Designing a Minibinder Against the Sulfurtransferase FdhD

The target is bacterial FdhD, the formate dehydrogenase accessory sulfurtransferase, or possibly one domain of it. FdhD helps supply the sulfur that formate dehydrogenase needs for activity.

Target sequence: EDIGRHNALDKLIGALLRQRIETQGGLAIVTSRCSLELIQKVLRAGLQTLVSLSAPTGLALQWARKHNLNLIHLPKHSAPRVFSPAAES

The binder is a 67-residue minibinder.

Starting design: MSEIEEILKEFKEARKKMSKKKRKNGNSFSFFSEIFKFYLDLFSKKRKLKILEGGDAVIIIPEEEEQ

Co-folded model of the target and the binder:
């Protein structure tokens, strides 16, 4: 049984697979918690960028960086920040 | 890195534009919807976009169209 909090995202990813749409260069925008589960779903879909209104958990960030997922946090009241890739210095 | 910086520039501009609009309730759904619309407009000028929307998630896929 599926107990994840990303049912909408799962449905969208399923639609991409059914339509055989190439996802390279694509991005997902979500309002839910930026957890490891979310990172893994975005990666499995073949998307290259995740924009989240929530800050990523430490584990999610590590995974995004390890797998070269662009991760942008876009908070409501402050400037957006790039969490992945890591700063080079 | 320029791809990421370009995305940040677009979101920064979208946020600035939205902060100048009258807001009835600063609720996060309203903010997200306005950024989403602005993002669609800017990226569609660059290339065609395939957009899938459902609930609290949106997927945007740029499509390369020859012209």
């Amino acid at each position: 049984e599926d107990i994840g909090r990303h049912n909408a995202l799962d449905k969208l990813i399923g639609a991409l697979l059914r339509q055989r749409i190439e996802t390279q260069g694509g991005l997902a925008i979500v309002t839910s918690r930026c957890s490891l589960e979310l990172i893994q779903k975005v990666l499995r879909a073949g998307l290259q960028t995740l924009v989240s209104l929530s800050a990523p958990t430490g584990l999610a960030l590590q995974w995004a960086r390890k797998h070269n997922l662009n991760l942008i946090h876009l908070p409501k009241h402050s400037a957006p920040r790039v969490f992945s890739p890591a700063a080079e210095s | 890195m320029s791809e990421i910086e370009e995305i940040l520039k677009e979101f920064k501009e979208a946020r600035k534009k939205m902060s100048k609009k009258k807001r009835k309730n600063g609720n996060s759904f309203s903010f997200f919807s306005e950024i989403f619309k602005f993002y669609l407009d800017l990226f569609s000028k660059k290339r065609k976009l395939k957009i899938l929307e459902g609930g609290d998630a949106v997927i945007i896929i740029p499509e390369e169209e020859e012209q």

The starting design meets FdhD along two surfaces. Its first helix lies across target loop and strand residues: I4 touches N70 and V82, L8 touches P80 and V82, and F11 sits against V51 and L74. Near the end of that contact, R15 hydrogen-bonds to the backbone of the target's P75 and S78. The second surface is a binder strand, A57 to I61, that pairs with the target strand around L27 and I29, while I59 and I61 reach the target helix that carries L16. Between the two, F32 on the third helix rests on the target's L53.

The structures here are computed, and each verdict on binding derives from how those modelled interfaces score, not from measurement. Whether any of these designs really binds is unknown. Each design below is compared with the template, the best design so far.

Design 1. The thing to know about L8F + F11Y is that it is predicted to leave the interaction with the target about as it was. Both positions lie on the binder's first helix. L8 touches the target's P80 and V82, and F8 keeps only P80. F11 sits against V51 and L74, and Y11 keeps only L74. The binder also shifts in its modelled position, and D56 gains a hydrogen bond to T31. The new contact may offset the lost ones, since both replacements remain large and aromatic. The template is unchanged.

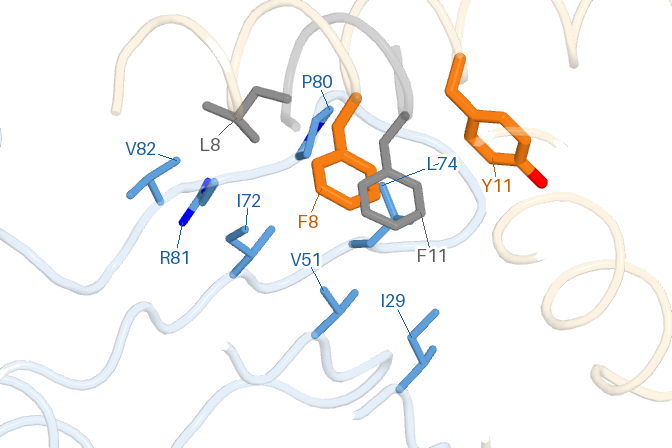
L8F + F11Y, with the old side chains in gray, the new ones in orange and target residues including V51, L74, P80 and V82 in blue. These views use one predicted model apiece and draw its polar contacts as dashes; the text goes by what most predictions agree on, which may be fewer bonds.

Design 2. Incorporating I4A + S28D is predicted to boost affinity. Position 4 is near the start of the first helix, and position 28 is at the third. A4 still touches both target residues that I4 did, N70 and V82, with a much smaller side chain. S28 only grazes the target's K76, and D28 makes no steady contact in its place. Nearby, E3 gains a hydrogen bond to N70 and L8 adds contact with R81. The smaller alanine may give its neighbors room to settle, though the two mutations are not separated. This design becomes the template, carrying A4 and D28 forward.

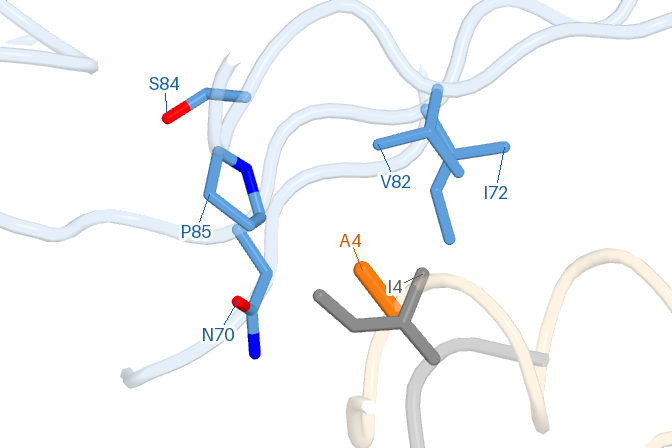
I4A beside the target's N70, I72 and V82.

Design 3. Entry E5K + L8H — predicted effect: unfavorable for binding. Both residues are on the first helix, facing the target strand that holds V82. E5 rests against V82, and K5 has no steady contact. L8 spans P80, R81 and V82, and H8 keeps only V82. E3 loses its hydrogen bond to N70, and A4 loses both of its contacts. F11 gains P80 and F31 gains L74, which evidently does not compensate. Histidine is more polar than leucine and probably suits this largely nonpolar patch less well, but the pair leaves the blame unassigned. The template stands.

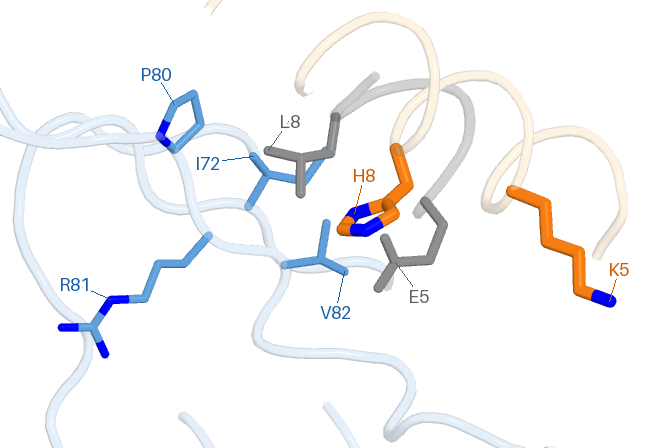
L8H and E5K near the target's P80, R81 and V82.

Design 4. If L8R + I60L goes ahead, the template is predicted to remain the better binder of the target. R8, on the first helix, has only a glancing contact with V82, where L8 touches P80, R81 and V82. L60, on the second strand, keeps everything I60 had: the backbone pairing with the target's L27 and the side-chain contact with it. E3 again loses its bond to N70 and A4 its contact there, while F11 gains P80. The contacts point toward L8R, perhaps because it brings a positive charge close to the target's own R81. The template is kept.

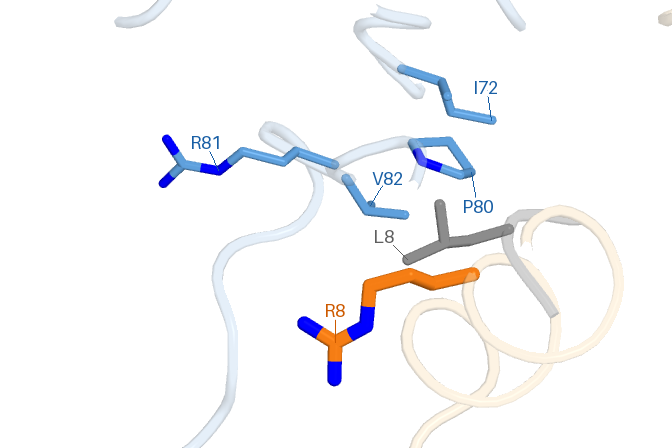
L8R near the target's P80, R81 and V82.

Design 5. F32V + I61R likely makes the binder, relative to the template, a looser one, according to the prediction. F32, on the third helix, touches the target's I29, T31 and L53, and V32 here only brushes T31 and L53. I61, on the second strand, sits against L16, I21 and T23. R61 gives up L16 and T23, keeps I21, and gains E22, including a hydrogen bond to its backbone. Elsewhere, E3 loses N70, K50 loses I21 and A57 loses A8. One plausible cost is a charged side chain replacing a nonpolar one beside L16, though F32V may contribute. The template does not change.

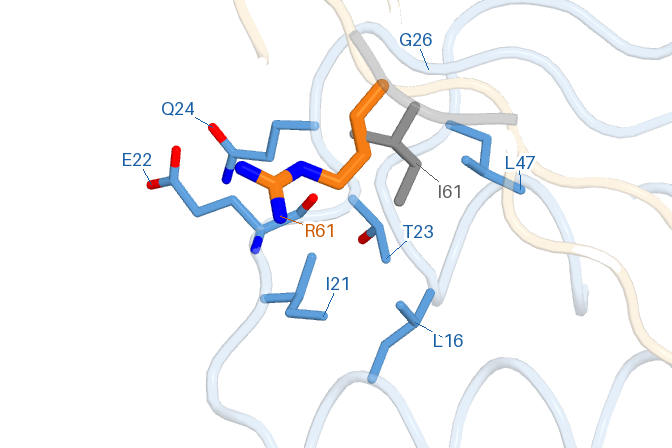
I61R among the target's L16, I21, E22 and T23.

Design 6. In terms of binding the target, I35Y + A57V presumably makes the binder on par with the template, as modelled. I35, on the third helix, just grazes the target's L74, and Y35 makes firmer contact. A57, on the second strand, touches A8 and L9, and the larger V57 adds L12 and V30. In exchange, the neighboring I59 loses its contact with L9. The gains are nonpolar and look sensible, but they may be largely redundant with contacts already present. The template stays as it is.

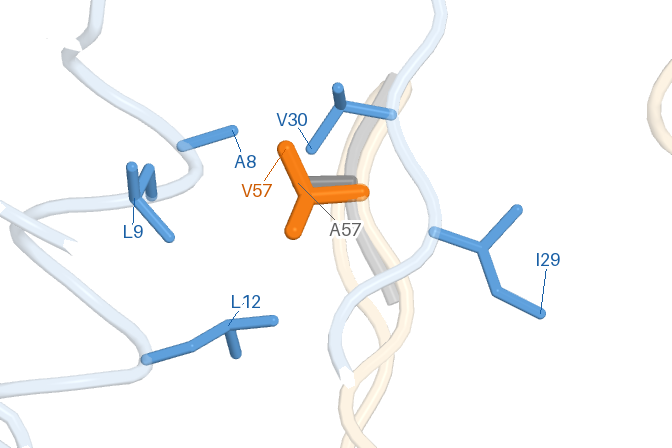
A57V beside the target's A8, L9, L12 and V30.

Design 7. The thing to know about F32V + F36S is that it is predicted to strengthen the interaction with the target by a large margin. Both positions are on the third helix. V32 holds all three of F32's contacts, I29, T31 and L53, which it does not do in Design 5. S36 keeps only a light touch on I29, where F36 has a firmer one. Around them, F11 reaches L27, D28 reaches T31, and the backbone of G26 hydrogen-bonds to K76. D56 loses its backbone pairing with T31. Removing two bulky aromatic rings may let the surrounding residues sit closer, but the individual shares are unknown. V32 and S36 join the template.

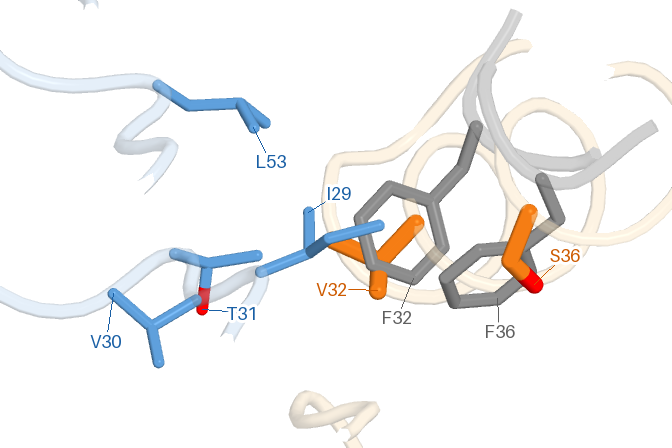
F32V and F36S near the target's I29, T31 and L53.

Design 8. Incorporating V32A + E64Y is predicted to reduce affinity greatly. A32 keeps L53 but loses I29 and T31, both of which V32 touches. E64, in the loop after the second strand, has no steady contact, and Y64 merely grazes the target's Q24. D56 recovers its backbone pairing with T31, yet E5 loses V82, F11 loses L27 and D28 loses T31. Alanine is probably too small to fill the space valine occupies, although E64Y cannot be cleared. The template remains in place.

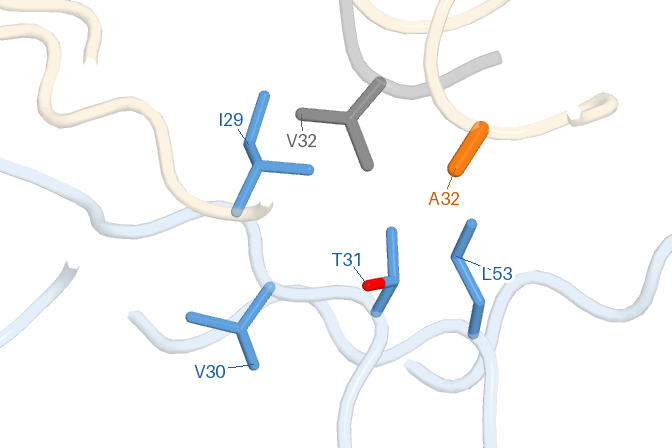
V32A near the target's I29, T31 and L53.

Design 9. Entry V58A + I61P — predicted effect: strongly unfavorable for binding. Both are on the second strand. A58 retains V58's backbone pairing with the target's I29 and still touches that residue. P61 loses L16 and T23 and only skims G25 and G26. Nearby, A57 loses A8, I59 loses L9, and L52 exchanges L16 for L12. The visible damage centers on position 61, where proline, which lacks a backbone N–H and restricts the chain, is a poor fit for a strand. The template is retained.

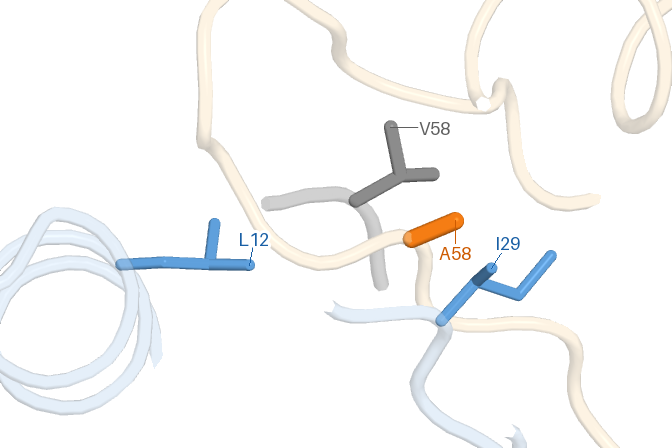
V58A beside the target's L12 and I29.

Design 10. If L8I + E64R goes ahead, the template is predicted to be much the better binder of the target. I8 keeps V82 but loses P80 and R81, even though isoleucine is as nonpolar as leucine and similar in size. R64 lightly touches E22 and Q24, where E64 has no steady contact. R15 gains a hydrogen bond to the backbone of K76 and I35 gains L74, while A4 and E5 lose V82 and I7 loses T49. The branching of isoleucine nearer the backbone may suit this spot less well. That alone hardly explains so large a drop, and E64R may share in it. The template carries on.

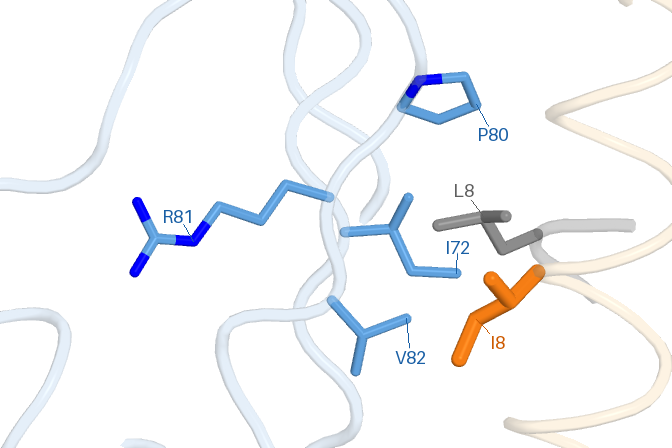
L8I near the target's P80, R81 and V82.

Design 11. I7E + L8F likely makes the binder, relative to the template, a far looser one, by prediction. I7, on the first helix, sits against the target's T49 and I72, and E7 has no steady contact. F8 keeps P80 and V82 but drops R81. I35 gains L74 and Y39 gains L27, while A4 and E5 lose V82 and F11 loses L27. Placing a negative charge where a nonpolar side chain met I72 is the likelier problem, since L8F in Design 1 came with little change, though in a different template. The template is not replaced.

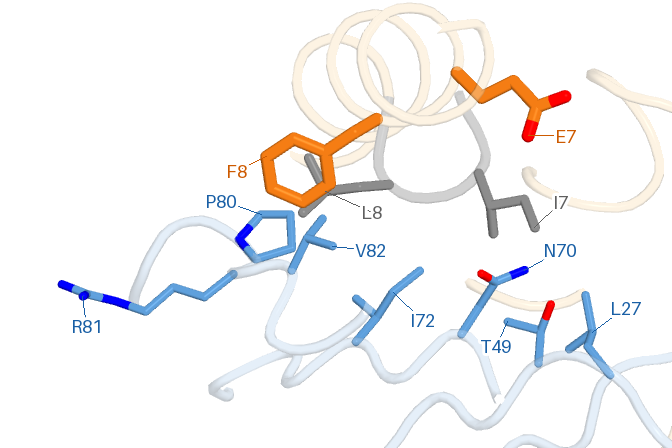
L8F and I7E near the target's T49, I72, P80 and V82.

Design 12. In terms of binding the target, A4S + L52I presumably makes the binder far inferior to the template, on the modelled evidence. In the template, A4 touches N70 and V82 from the first helix, and L52 touches L16 from the first strand. Neither new residue is placed reliably by the prediction, so there are no trustworthy contacts to compare. Serine is more polar than alanine, and isoleucine is shaped differently from leucine, but both changes are small. The contacts do not explain the size of the loss. The template holds.

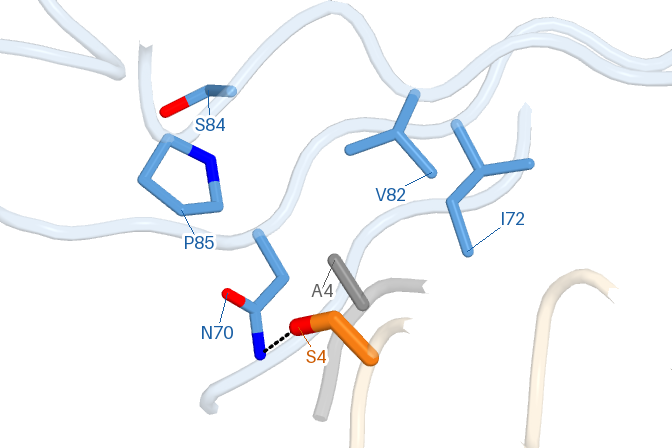
A4S beside the target's N70, I72 and V82.

Design 13. The thing to know about K12R + E53I is that it is predicted to leave the interaction with the target much as it was. K12, on the first helix, touches P80, and R12 does so more lightly. At position 53 on the first strand, both the old and new side chains only graze L12. I35 gains L74, but G26 loses its backbone hydrogen bond to K76. K12R preserves the positive charge, and neither position appears to carry much of the interface. The template is the same as before.

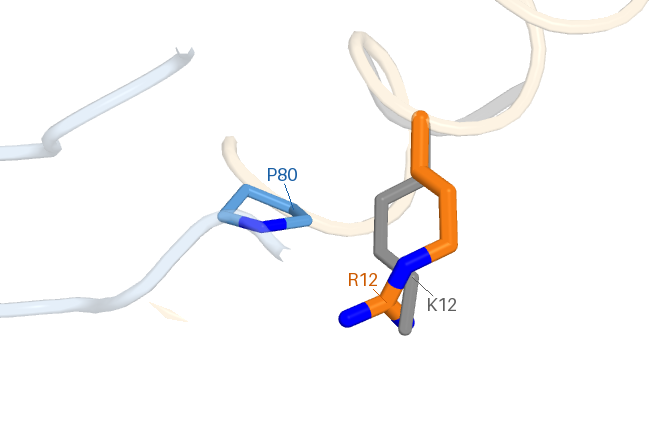
K12R beside the target's P80.

Design 14. Incorporating L8V + I59Y is predicted to reduce affinity by a wide margin. V8 touches I72, P80 and V82, losing R81. I59 sits on the second strand among L9, L12, L16, A28 and L47, and Y59 keeps all but L9. D56 gains hydrogen bonds to T31 and I61 gains I21, while E5 loses V82 and F11 loses both L27 and I29. Tyrosine brings extra bulk and a hydroxyl group into a thoroughly nonpolar pocket, a plausible cost, but L8V is not ruled out. The template persists.

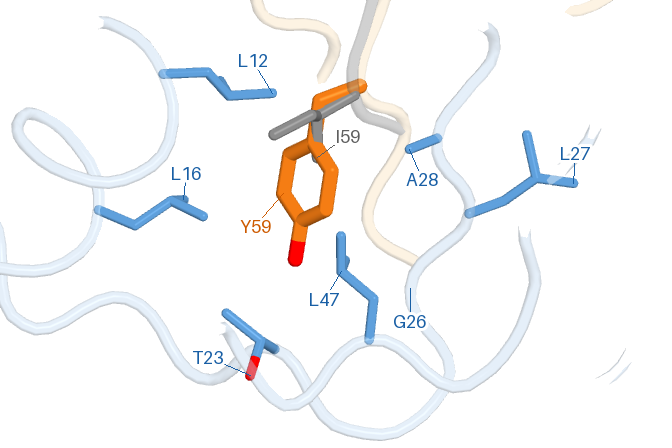
I59Y among the target's L12, L16, A28 and L47.

Design 15. Entry R15E + S36E — predicted effect: highly unfavorable for binding. In the template, the side chain of R15, on the first helix, hydrogen-bonds to the backbone of the target's P75 and S78. S36, on the third helix, lightly touches I29. The prediction does not settle on a reliable placement for either glutamate, so the new contacts cannot be read. Reversing the charge at position 15 probably forfeits its hydrogen bonds, but a new charge near I29 could also hurt. The template keeps R15 and S36.

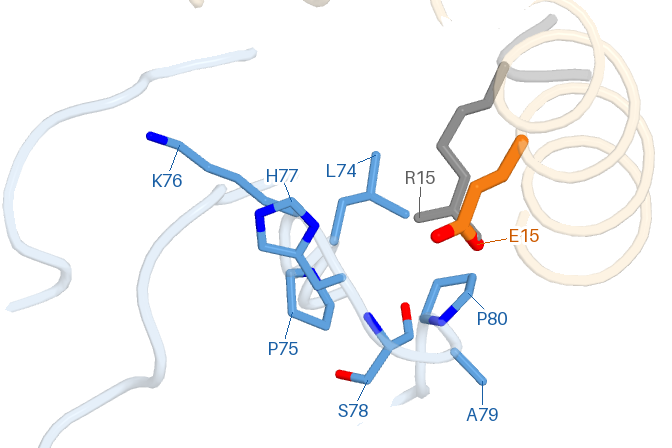
R15E near the target's P75, K76, H77 and S78.

Design 16. If E3L + K50H goes ahead, the template is predicted to be the better binder of the target by a large margin. E3, at the start of the first helix, hydrogen-bonds to N70, and L3 only skims N70 and Q48. On the first strand, H50 keeps K50's contact with I21. R15 and I35 gain L74 and L52 gains L12, while E5 loses V82 and F11 loses L27. Leucine's side chain cannot hydrogen-bond, which fits the loss at N70, though K50H remains a possible contributor. The template is untouched.

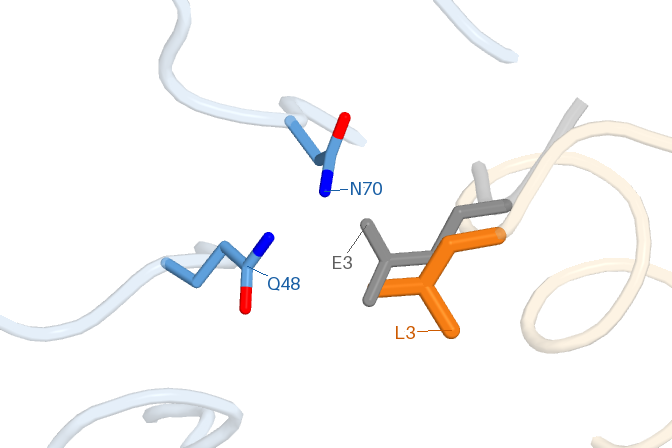
E3L beside the target's Q48 and N70.

Design 17. G26L + I61V likely makes the binder, relative to the template, a tighter one, by prediction. L26, in the loop before the third helix, keeps the backbone hydrogen bond to K76. V61, on the second strand, trades I61's firm contacts with L16 and T23 for light ones with I21, E22, T23, G26 and L47. R23, on the second helix, gains a hydrogen bond to the backbone of K76. Valine stays nonpolar while taking up less space, but the contacts do not show which mutation matters more. L26 and V61 enter the template.

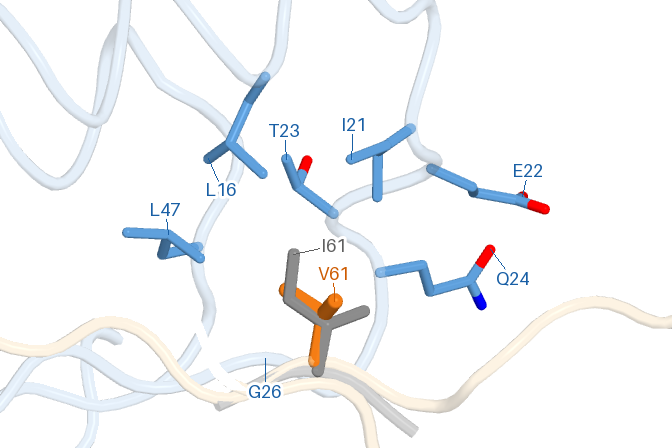
I61V among the target's L16, I21, T23, G26 and L47.

This last template is the best design overall, and it is predicted to bind far better than the starting design. It carries I4A, S28D, G26L, F32V, F36S and I61V. In its modelled interface D28 forms a salt bridge with the target's K76, and D56 forms one with R5.

Final design: MSEAEEILKEFKEARKKMSKKKRKNLNDFSFVSEISKFYLDLFSKKRKLKILEGGDAVIIVPEEEEQ

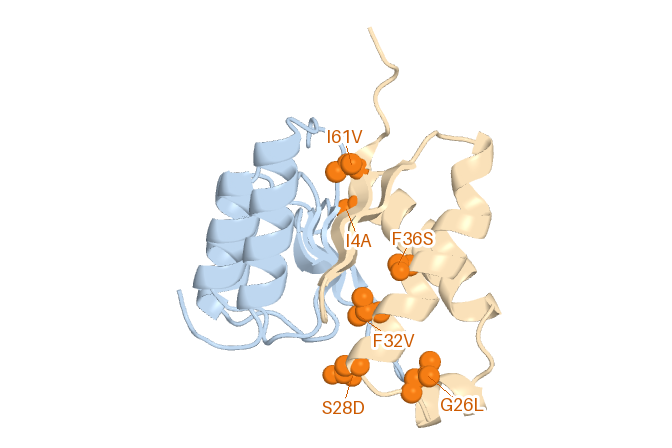
The whole final complex, with the target in pale blue, the binder in pale orange and the side chains that differ from the start as orange spheres.

What this target wants from a binder is, first, a helix with a mostly nonpolar face. The predictions favor leucine at position 8, against P80, R81 and V82: phenylalanine is roughly neutral in one pairing, while histidine, arginine, isoleucine and valine all appear only in losing pairs. Position 7 looks best nonpolar beside T49 and I72, and position 11 best aromatic. Position 4 favors something small and nonpolar, as alanine does well and serine does not, each alongside another change. Polar residues matter at the edges: E3 for N70, and R15 for the backbone of P75 and S78. K12 seems to tolerate arginine.

Second, it wants a strand that pairs with L27 and I29 through its backbone and offers nonpolar side chains to the target helix. Isoleucine at 59 suits the pocket formed by L9, L12, L16, A28 and L47. Position 61 favors valine or isoleucine, while arginine and proline are best avoided. On the third helix, valine at 32 fits I29, T31 and L53, and alanine looks too small. Near K76, an acidic residue at 28 and hydrogen bonds from R23 and position 26 accompany the best prediction.

The general cautions are against placing charge in the nonpolar contacts and against trimming side chains that already fit. Because every design changes two positions at once, these are leanings of the predictions rather than proven rules, and single mutations would be the natural way to test them.